Nanobody design against a Schumannella SGNH/GDSL hydrolase family protein

Target sequence: MSPRPVLFLGDSITDAGRRDDPEGLGSGWVRLVHDVLRERGDERPILNRGISGDRAVDLARRWQSDAIDLDPELLTVYVGVNDTWRRFDSGLETSAGEFESVYAGLLRDSLAHGHPALVLVEPFLVPVTPEQEGWMPDLDGKRAAVDRLAGEFDAVFVPLQTVLGLAARVHGPEAIAADGVHPTPLGAELIAEAWLAAVGVGPRAAD

Starting nanobody (VHH) sequence: DVQLQASGGGSVQAGGSLRLSCVASQNISDFYAVGWYRQVPGSQRERVALIYGDLTGYAGSVEGRFTISRDNAKNSIYLQMNNLKPEDSAVYYCRASSRRNYWGQGTQVTVSS

This is the structural model for those sequences.
Amino acid sequence: MSPRPVLFLGDSITDAGRRDDPEGLGSGWVRLVHDVLRERGDERPILNRGISGDRAVDLARRWQSDAIDLDPELLTVYVGVNDTWRRFDSGLETSAGEFESVYAGLLRDSLAHGHPALVLVEPFLVPVTPEQEGWMPDLDGKRAAVDRLAGEFDAVFVPLQTVLGLAARVHGPEAIAADGVHPTPLGAELIAEAWLAAVGVGPRAAD
Amino acid sequence: DVQLQASGGGSVQAGGSLRLSCVASQNISDFYAVGWYRQVPGSQRERVALIYGDLTGYAGSVEGRFTISRDNAKNSIYLQMNNLKPEDSAVYYCRASSRRNYWGQGTQVTVSS
Repeated sequence: MSPRPVLFLGDSITDAGRRDDPEGLGSGWVRLVHDVLRERGDERPILNRGISGDRAVDLARRWQSDAIDLDPELLTVYVGVNDTWRRFDSGLETSAGEFESVYAGLLRDSLAHGHPALVLVEPFLVPVTPEQEGWMPDLDGKRAAVDRLAGEFDAVFVPLQTVLGLAARVHGPEAIAADGVHPTPLGAELIAEAWLAAVGVGPRAAD
Repeated sequence: DVQLQASGGGSVQAGGSLRLSCVASQNISDFYAVGWYRQVPGSQRERVALIYGDLTGYAGSVEGRFTISRDNAKNSIYLQMNNLKPEDSAVYYCRASSRRNYWGQGTQVTVSS
């Protein structure tokens, strides 16, 4: 019996070139998590199933093949910024209630089939333009939905807006995400560290 | 099983202060996150303050007025609420998170104008 994988689902922030990477990990925060887990002796398969541009409904369309069929032991979901972004660049609005309802369905389906441990990552935005500051009320609703879902489904919650927002106050928002959305190398490090802290595999846990 | 006991609510006039306390039945250093949430009848529960490792975060509506803290020796989480406004009236709940999420029973805060 193969060990059940650690699986990452999400959008471009999770994708980070994984589809062009022979190892399938990409060059972003998932690779950083992978490297730390391997250093600590965790040999579980680590699977990246991020797809650039995905919204919650896009995850739903592929949930059977990219989540359920992979039978993860630990399932991380990181989605929401595109659900907001599409409203402002394309007029394609997803309400916070619709986002929450779709997301809850993903979690229920995974719990019904393999009962993975769940990690829900709060979508972040560190605005670099006045236009993006205008996105924040829409994204706030989706961040609150992820927090509620983590409570409802007894999932681990990664509060990226707190982590990256504080870092942006110190270093400036462009140092975290040059376009406000896609993390820099520093942003990716902070995401990886936040995930590791929440999952209980801190940088010094094995020391 | 983890139990959280929230206290310190009450009635105060606008501009006043209150300090909420939440005592955990086990070592609060075992939680990766602790926080305070509030709920007005008919609305969803919302987060107002969070400690995540060494970081703290606040809802915009309370930033600068509320301060979350914890005391590991007393297994306690606190919320200092200053310059209270009528819109801060709610039931306040503490939450502690590990592999599971644990909630206090709530304490009522009422701010009269």

The site spanned a target helix bearing Asp147, a strand bearing Val156 and Phe157, the loop residues Asp154 and Pro159, and a largely nonpolar helical patch around Val163 and Ala198. Numbering is sequential along each chain, so residues above 113 are always the target's. Binding was never measured, and all structures and outcomes are computed predictions.

Candidate 1. G53L and G57S changed CDR2, and S97Q changed CDR3. Of the old residues, only Gly57 grazed the target, at Thr162. The predicted affinity improved on the starting design, making this the incumbent. Ser57 hydrogen-bonded to and packed against Thr162, while Leu53 brushed Ala197 and Gln97 brushed Phe157. Pairing two small polar side chains plausibly helped, though no mutation was isolated.

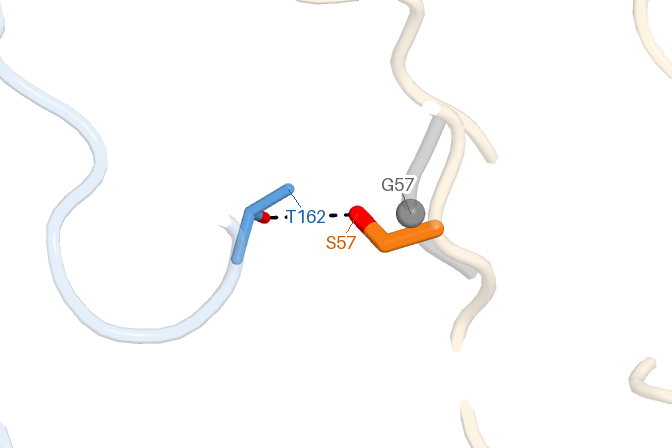
G57S beside target Thr162, with the old side chain gray, the new one orange and target residues blue. These views use one predicted model apiece and draw its polar contacts as dashes; a bond that most other predictions lack is treated as absent in the text.

Candidate 2. Y32F, L55I and R99K were conservative swaps. In CDR1, Tyr32 had packed against Val156 and Ala198 and hydrogen-bonded to the Phe157 backbone. Leu55 had contacted Val163 and Leu166, and Arg99 only the site's fringe. The predicted effect was much weaker binding. Phe32 kept only Ala198, but Gln97 took over the backbone bond and Ile55 added Thr162, so the contacts did not explain so large a drop.

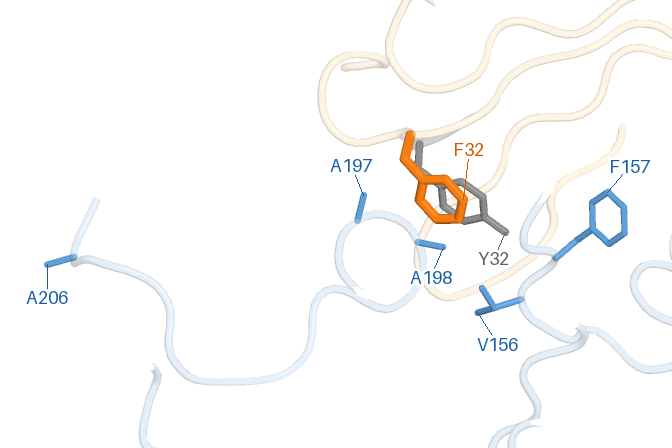
Y32F near target Val156, Phe157 and Ala198.

Candidate 3. Y52F removed a hydroxyl from CDR2, where Tyr52 had rested against Pro159 and Val163 and hydrogen-bonded to the Ala194 backbone. Our model estimated that it boosted binding, and it became the incumbent. Phe52 packed against all three residues. This nonpolar patch probably suited a plain ring, since one hydrogen bond may not repay stripping water from a hydroxyl.

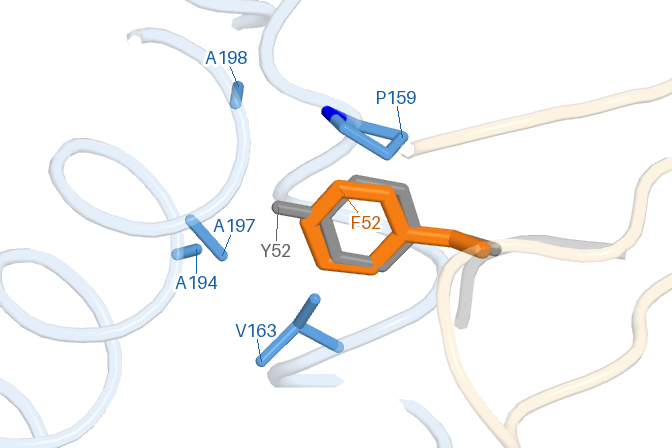
Y52F among target Pro159, Val163 and Ala194.

Candidate 4. Y32S removed the ring that had contacted Val156, Phe157 and Ala198. With it introduced, binding was expected to stay about the same, and the incumbent stood. Ser32 touched Ala198, as did Phe52, while Gln97 picked up Val156 and the Phe157 backbone. Neighbors apparently compensated for the tyrosine.

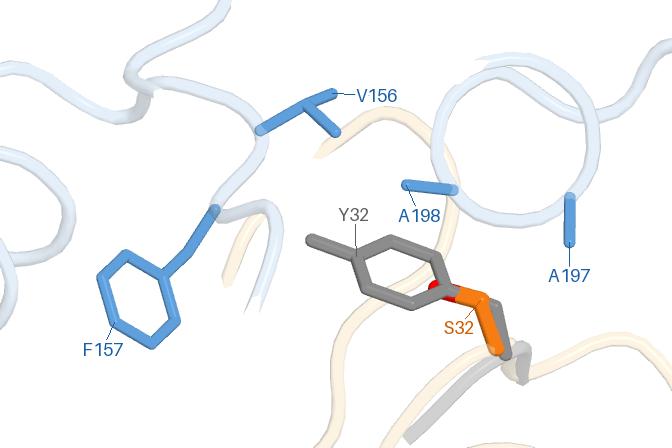
Y32S near target Val156, Phe157 and Ala198.

Candidate 5. Y32S returned with S98A and R99L, at CDR3 positions that had only skimmed Val156 and its surroundings. This binder was predicted to roughly match the incumbent and was not kept. Ser32 bonded to the Ala198 backbone and Leu99 packed against Val199, but Asn101 lost hydrogen bonds to Ala150 and Asp154. Gains and losses may have canceled.

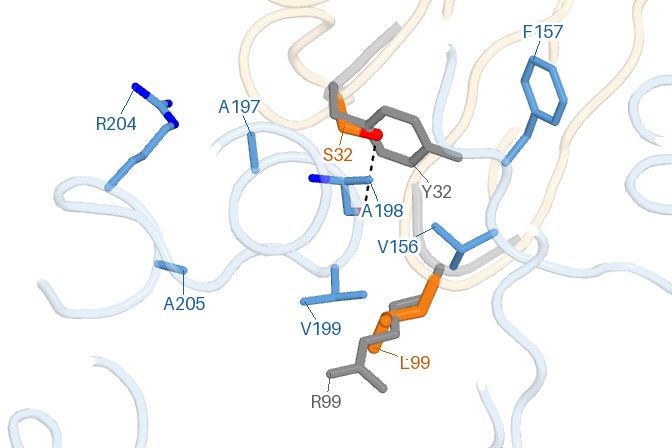
Y32S and R99L near target Val156, Ala198 and Val199.

Candidate 6. L55G, T56K and Q97L replaced Leu55, which lay against Val163 and Leu166, and two residues that lightly touched Leu166 and Phe157, respectively. With these applied, predicted binding fell sharply. No reliable pose emerged. Losing leucine's hydrophobic cover was a plausible cause, though not separable from the others.

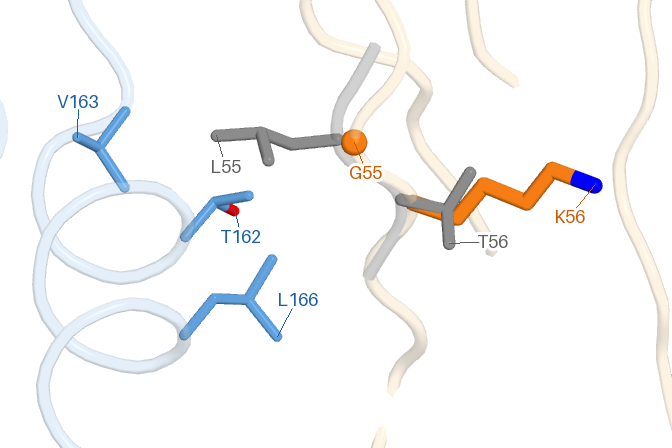
L55G and T56K overlaid on the earlier pose, near target Thr162, Val163 and Leu166.

Candidate 7. S57R alone replaced the serine hydrogen-bonded to Thr162. The computed affinity declined steeply from the incumbent, and the binder could not be placed with confidence. A long, charged side chain probably could not fit where serine had sat against the helix.

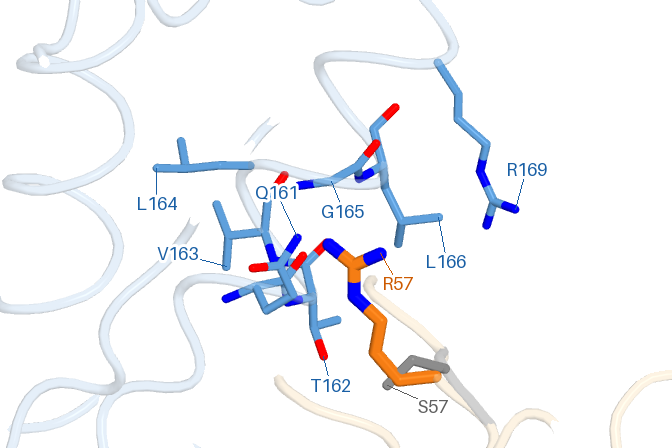
S57R overlaid on the earlier pose, near target Thr162, Leu166 and Arg169.

Candidate 8. Y32E, R95Q and R99Y altered the strand-contacting Tyr32, the peripheral Arg99, and CDR3's Arg95, which had formed a salt bridge with Asp147. The predicted result was far weaker binding. The pose shifted, with Glu32 against Ala197 and Tyr99 against target Leu74. Gln95 made no stable contact, and framework Arg47 lost its salt bridge to Glu122. Weakened charge pairing may have unseated the binder.

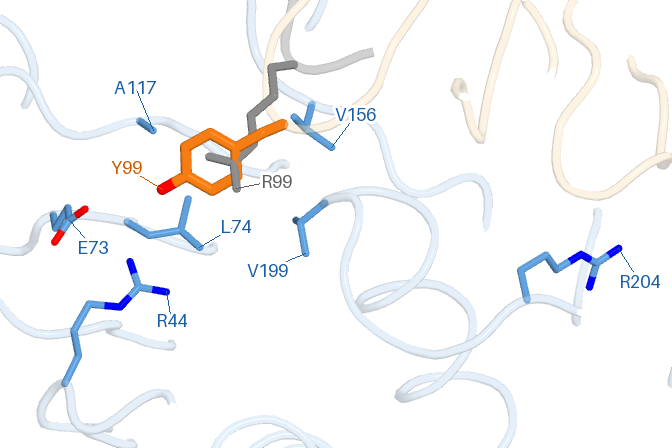
R99Y with target Leu74, Val156 and Val199.

Candidate 9. F52Y restored the hydroxyl on the ring facing Pro159, Val163 and Ala194, while T56K and R99L changed two marginal contacts. Our model estimated diminished binding. Tyr52 regained its bond to the Ala194 backbone, and Lys56 and Leu99 stayed marginal. Given candidate 3, the hydroxyl was the likeliest cause.

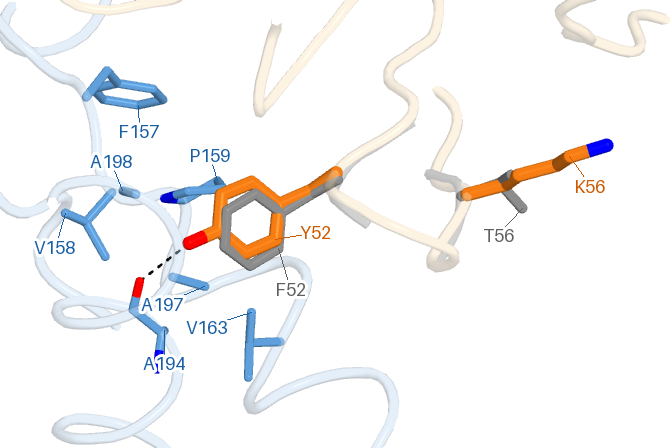
F52Y and T56K, with target Pro159, Val163 and Ala194.

Candidate 10. R99N, R100S and N101K rewrote a stretch of CDR3. Beside the peripheral Arg99, Arg100 had formed a salt bridge with Asp154, and Asn101 had hydrogen-bonded to Ala150, Asp154 and Ala155. Binding was expected to weaken greatly, and no dependable pose was found. Replacing both partners of Asp154 together may have dismantled this polar network.

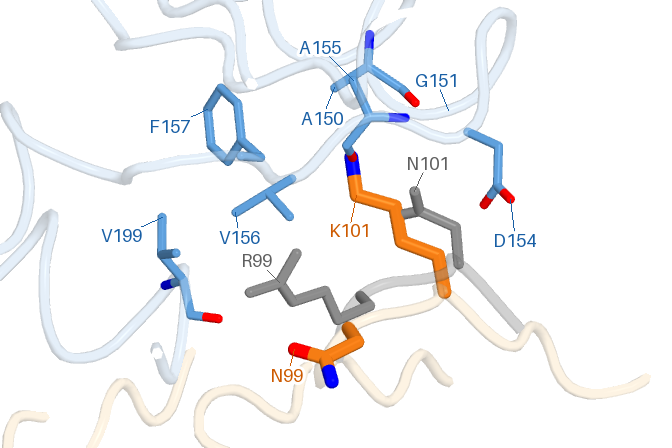
N101K and R99N near target Ala150, Asp154 and Ala155.

Candidate 11. S29I changed a CDR1 residue with no lasting contact, L50F a CDR2 residue against Pro159, and R95K the partner of Asp147. This binder was predicted to underperform the incumbent by a wide margin. Phe50 and Lys95 kept those contacts, but the pose moved, breaking the Arg47–Glu122 and Asn101–Asp154 side-chain links. Phenylalanine's bulk or lysine's shorter reach could have been responsible.

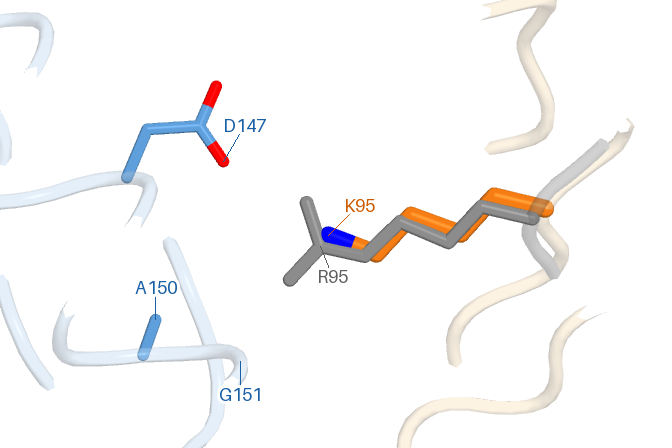
R95K near target Asp147, Ala150 and Gly151.

Candidate 12. Y32R, S57F and R95M replaced residues hydrogen-bonded to Phe157 and Thr162 and salt-bridged to Asp147, respectively. Predicted binding went down heavily, with no trustworthy pose. Bulk at 57 and lost charge at 95 were both suspects, echoing candidates 7 and 8.

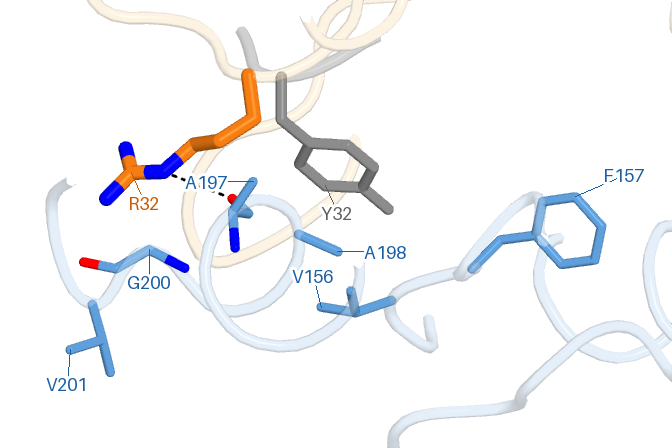
Y32R near target Val156, Phe157 and Ala198.

Candidate 13. Y32S was combined with A33L, at a CDR1 position without stable contact, and R100H, at the salt bridge to Asp154. The predicted affinity improved, and this became the incumbent. Leu33 packed against Pro159 in place of Leu50, His100 hydrogen-bonded to Asp154, and Gln97 again engaged the strand. Since Y32S alone had been neutral, leucine's nonpolar contact with the proline was a plausible source of the gain.

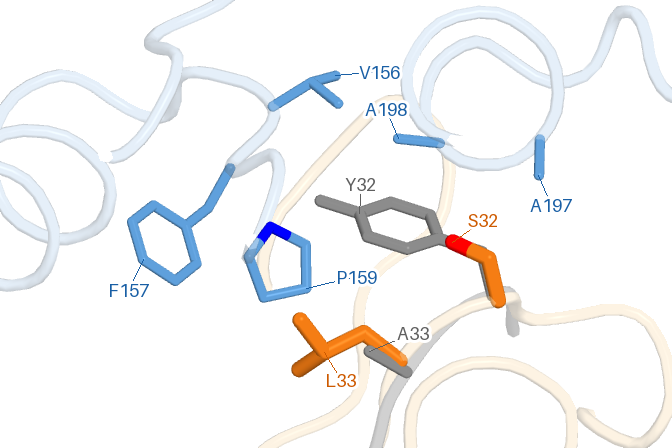
Y32S and A33L near target Phe157, Pro159 and Ala198.

Candidate 14. S32T, L50P and R95Q replaced a serine grazing Ala197 and Ala198, a leucine now against Thr162, and the arginine paired with Asp147. The computed effect was much weaker binding, and the pose was unresolved. Proline may have distorted the binder's strand, while glutamine could not supply a salt bridge.

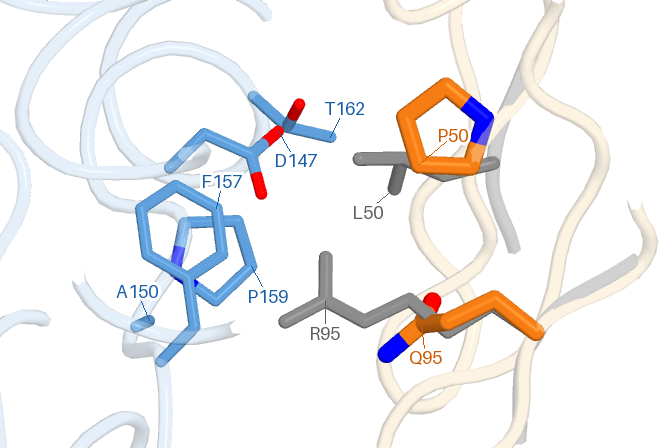
L50P and R95Q overlaid on the earlier pose, near target Asp147, Pro159 and Thr162.

Candidate 15. F52W enlarged the ring on the nonpolar patch. R99I and N101V replaced residues hydrogen-bonded to the backbones of Val199 and Ala155. Our model estimated reduced binding. Trp52 additionally reached Ala197, but Leu55 lost Val163 and both of those hydrogen bonds disappeared. Either crowding or the missing polar contacts could have outweighed the added packing.

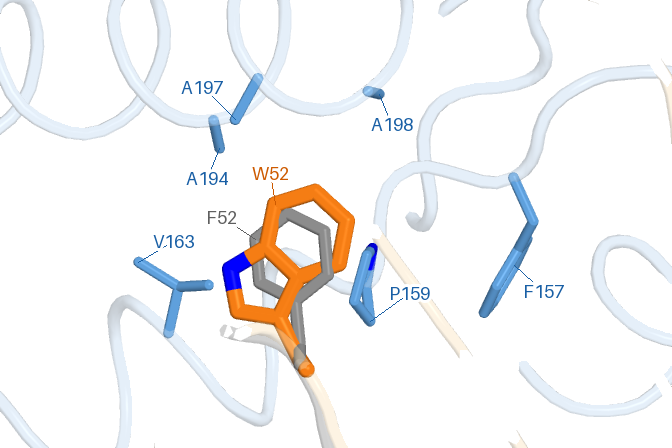
F52W among target Pro159, Val163, Ala194 and Ala197.

Candidate 16. H100R reverted the histidine hydrogen-bonded to Asp154. Binding was expected to stay about level, so His100 was retained. Arg100 restored the salt bridge, suggesting that either partner suited Asp154 and that candidate 13 owed its predicted gain to the CDR1 changes.

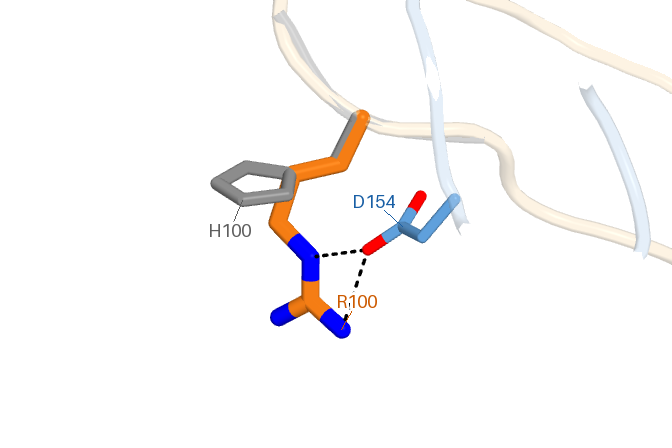
H100R beside target Asp154.

Candidate 17. L50F, F52M and T56L changed CDR2 at its Thr162 contact, its ring on the nonpolar patch, and a residue skimming Thr162 and Leu166. This binder was predicted to fall far short of the incumbent and had no convincing pose. All three replacements were hydrophobic, so shape probably mattered as well as nonpolar character.

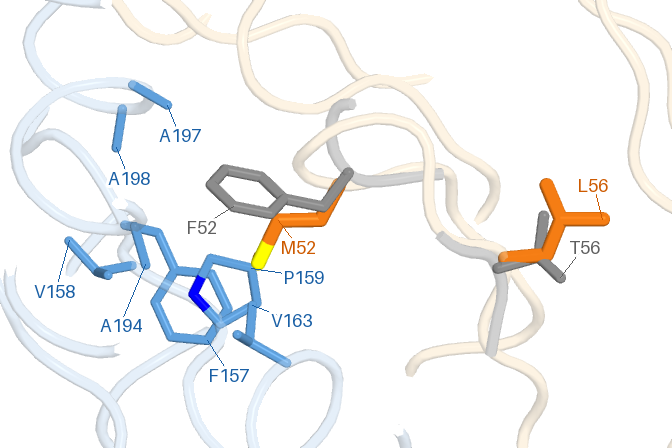
F52M and T56L overlaid on the earlier pose, near target Pro159, Val163 and Ala194.

Candidate 18. F52Y accompanied H100G and N101P, which replaced the residues hydrogen-bonded to Asp154 and Ala155. Predicted binding went down. Tyr52 bonded to the Ala194 and Ala198 backbones, but Gly100 left Asp154 and Pro101, lacking a backbone NH, made only packing contacts. The hydroxyl and the lost CDR3 bonds may both have contributed.

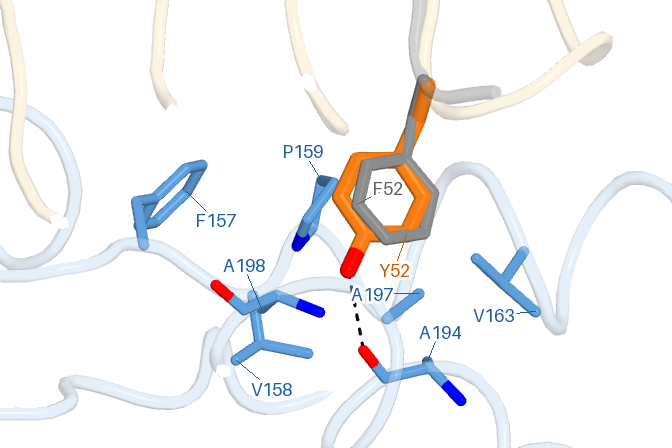
F52Y among target Pro159, Val163, Ala194 and Ala198.

The best design was candidate 13, carrying Y32S, A33L, Y52F, G53L, G57S, S97Q and R100H. It had a confidently modeled interface and was predicted to bind far better than the start.

Final sequence: DVQLQASGGGSVQAGGSLRLSCVASQNISDFSLVGWYRQVPGSQRERVALIFLDLTSYAGSVEGRFTISRDNAKNSIYLQMNNLKPEDSAVYYCRAQSRHNYWGQGTQVTVSS

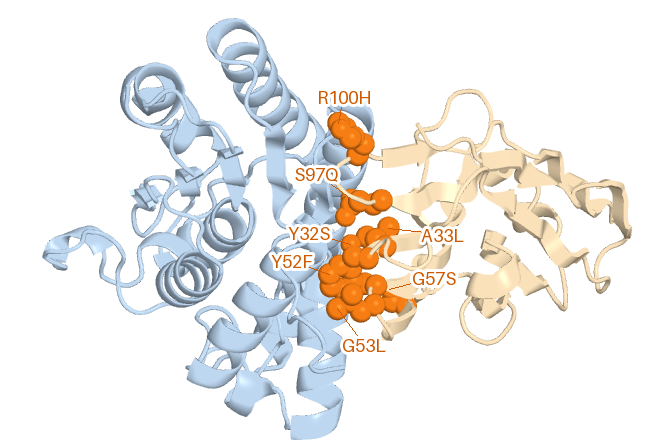
The final complex, with the target pale blue, the binder pale orange and side chains differing from the start as orange spheres.

On the target's nonpolar patch, the predictions favored binder Phe52 over tyrosine, flanked by Leu33 against Pro159 and Leu55 against Val163 and Leu166. Thr162 suited a small polar Ser57, with Leu50 alongside. Position 32 could be small when Gln97 bonded to the Phe157 backbone.

On the acidic side, the predictions favored Arg95 at Asp147, supported by framework Tyr37 and Arg47, with Arg47 also reaching Glu122. Asp154 suited histidine or arginine at 100, next to Asn101. The clearest things to avoid were a hydroxyl at 52 and a large side chain at 57. Every candidate that replaced Leu50, Leu55, Arg95 or Asn101 was also predicted to bind worse, although none of those mutations was tested alone.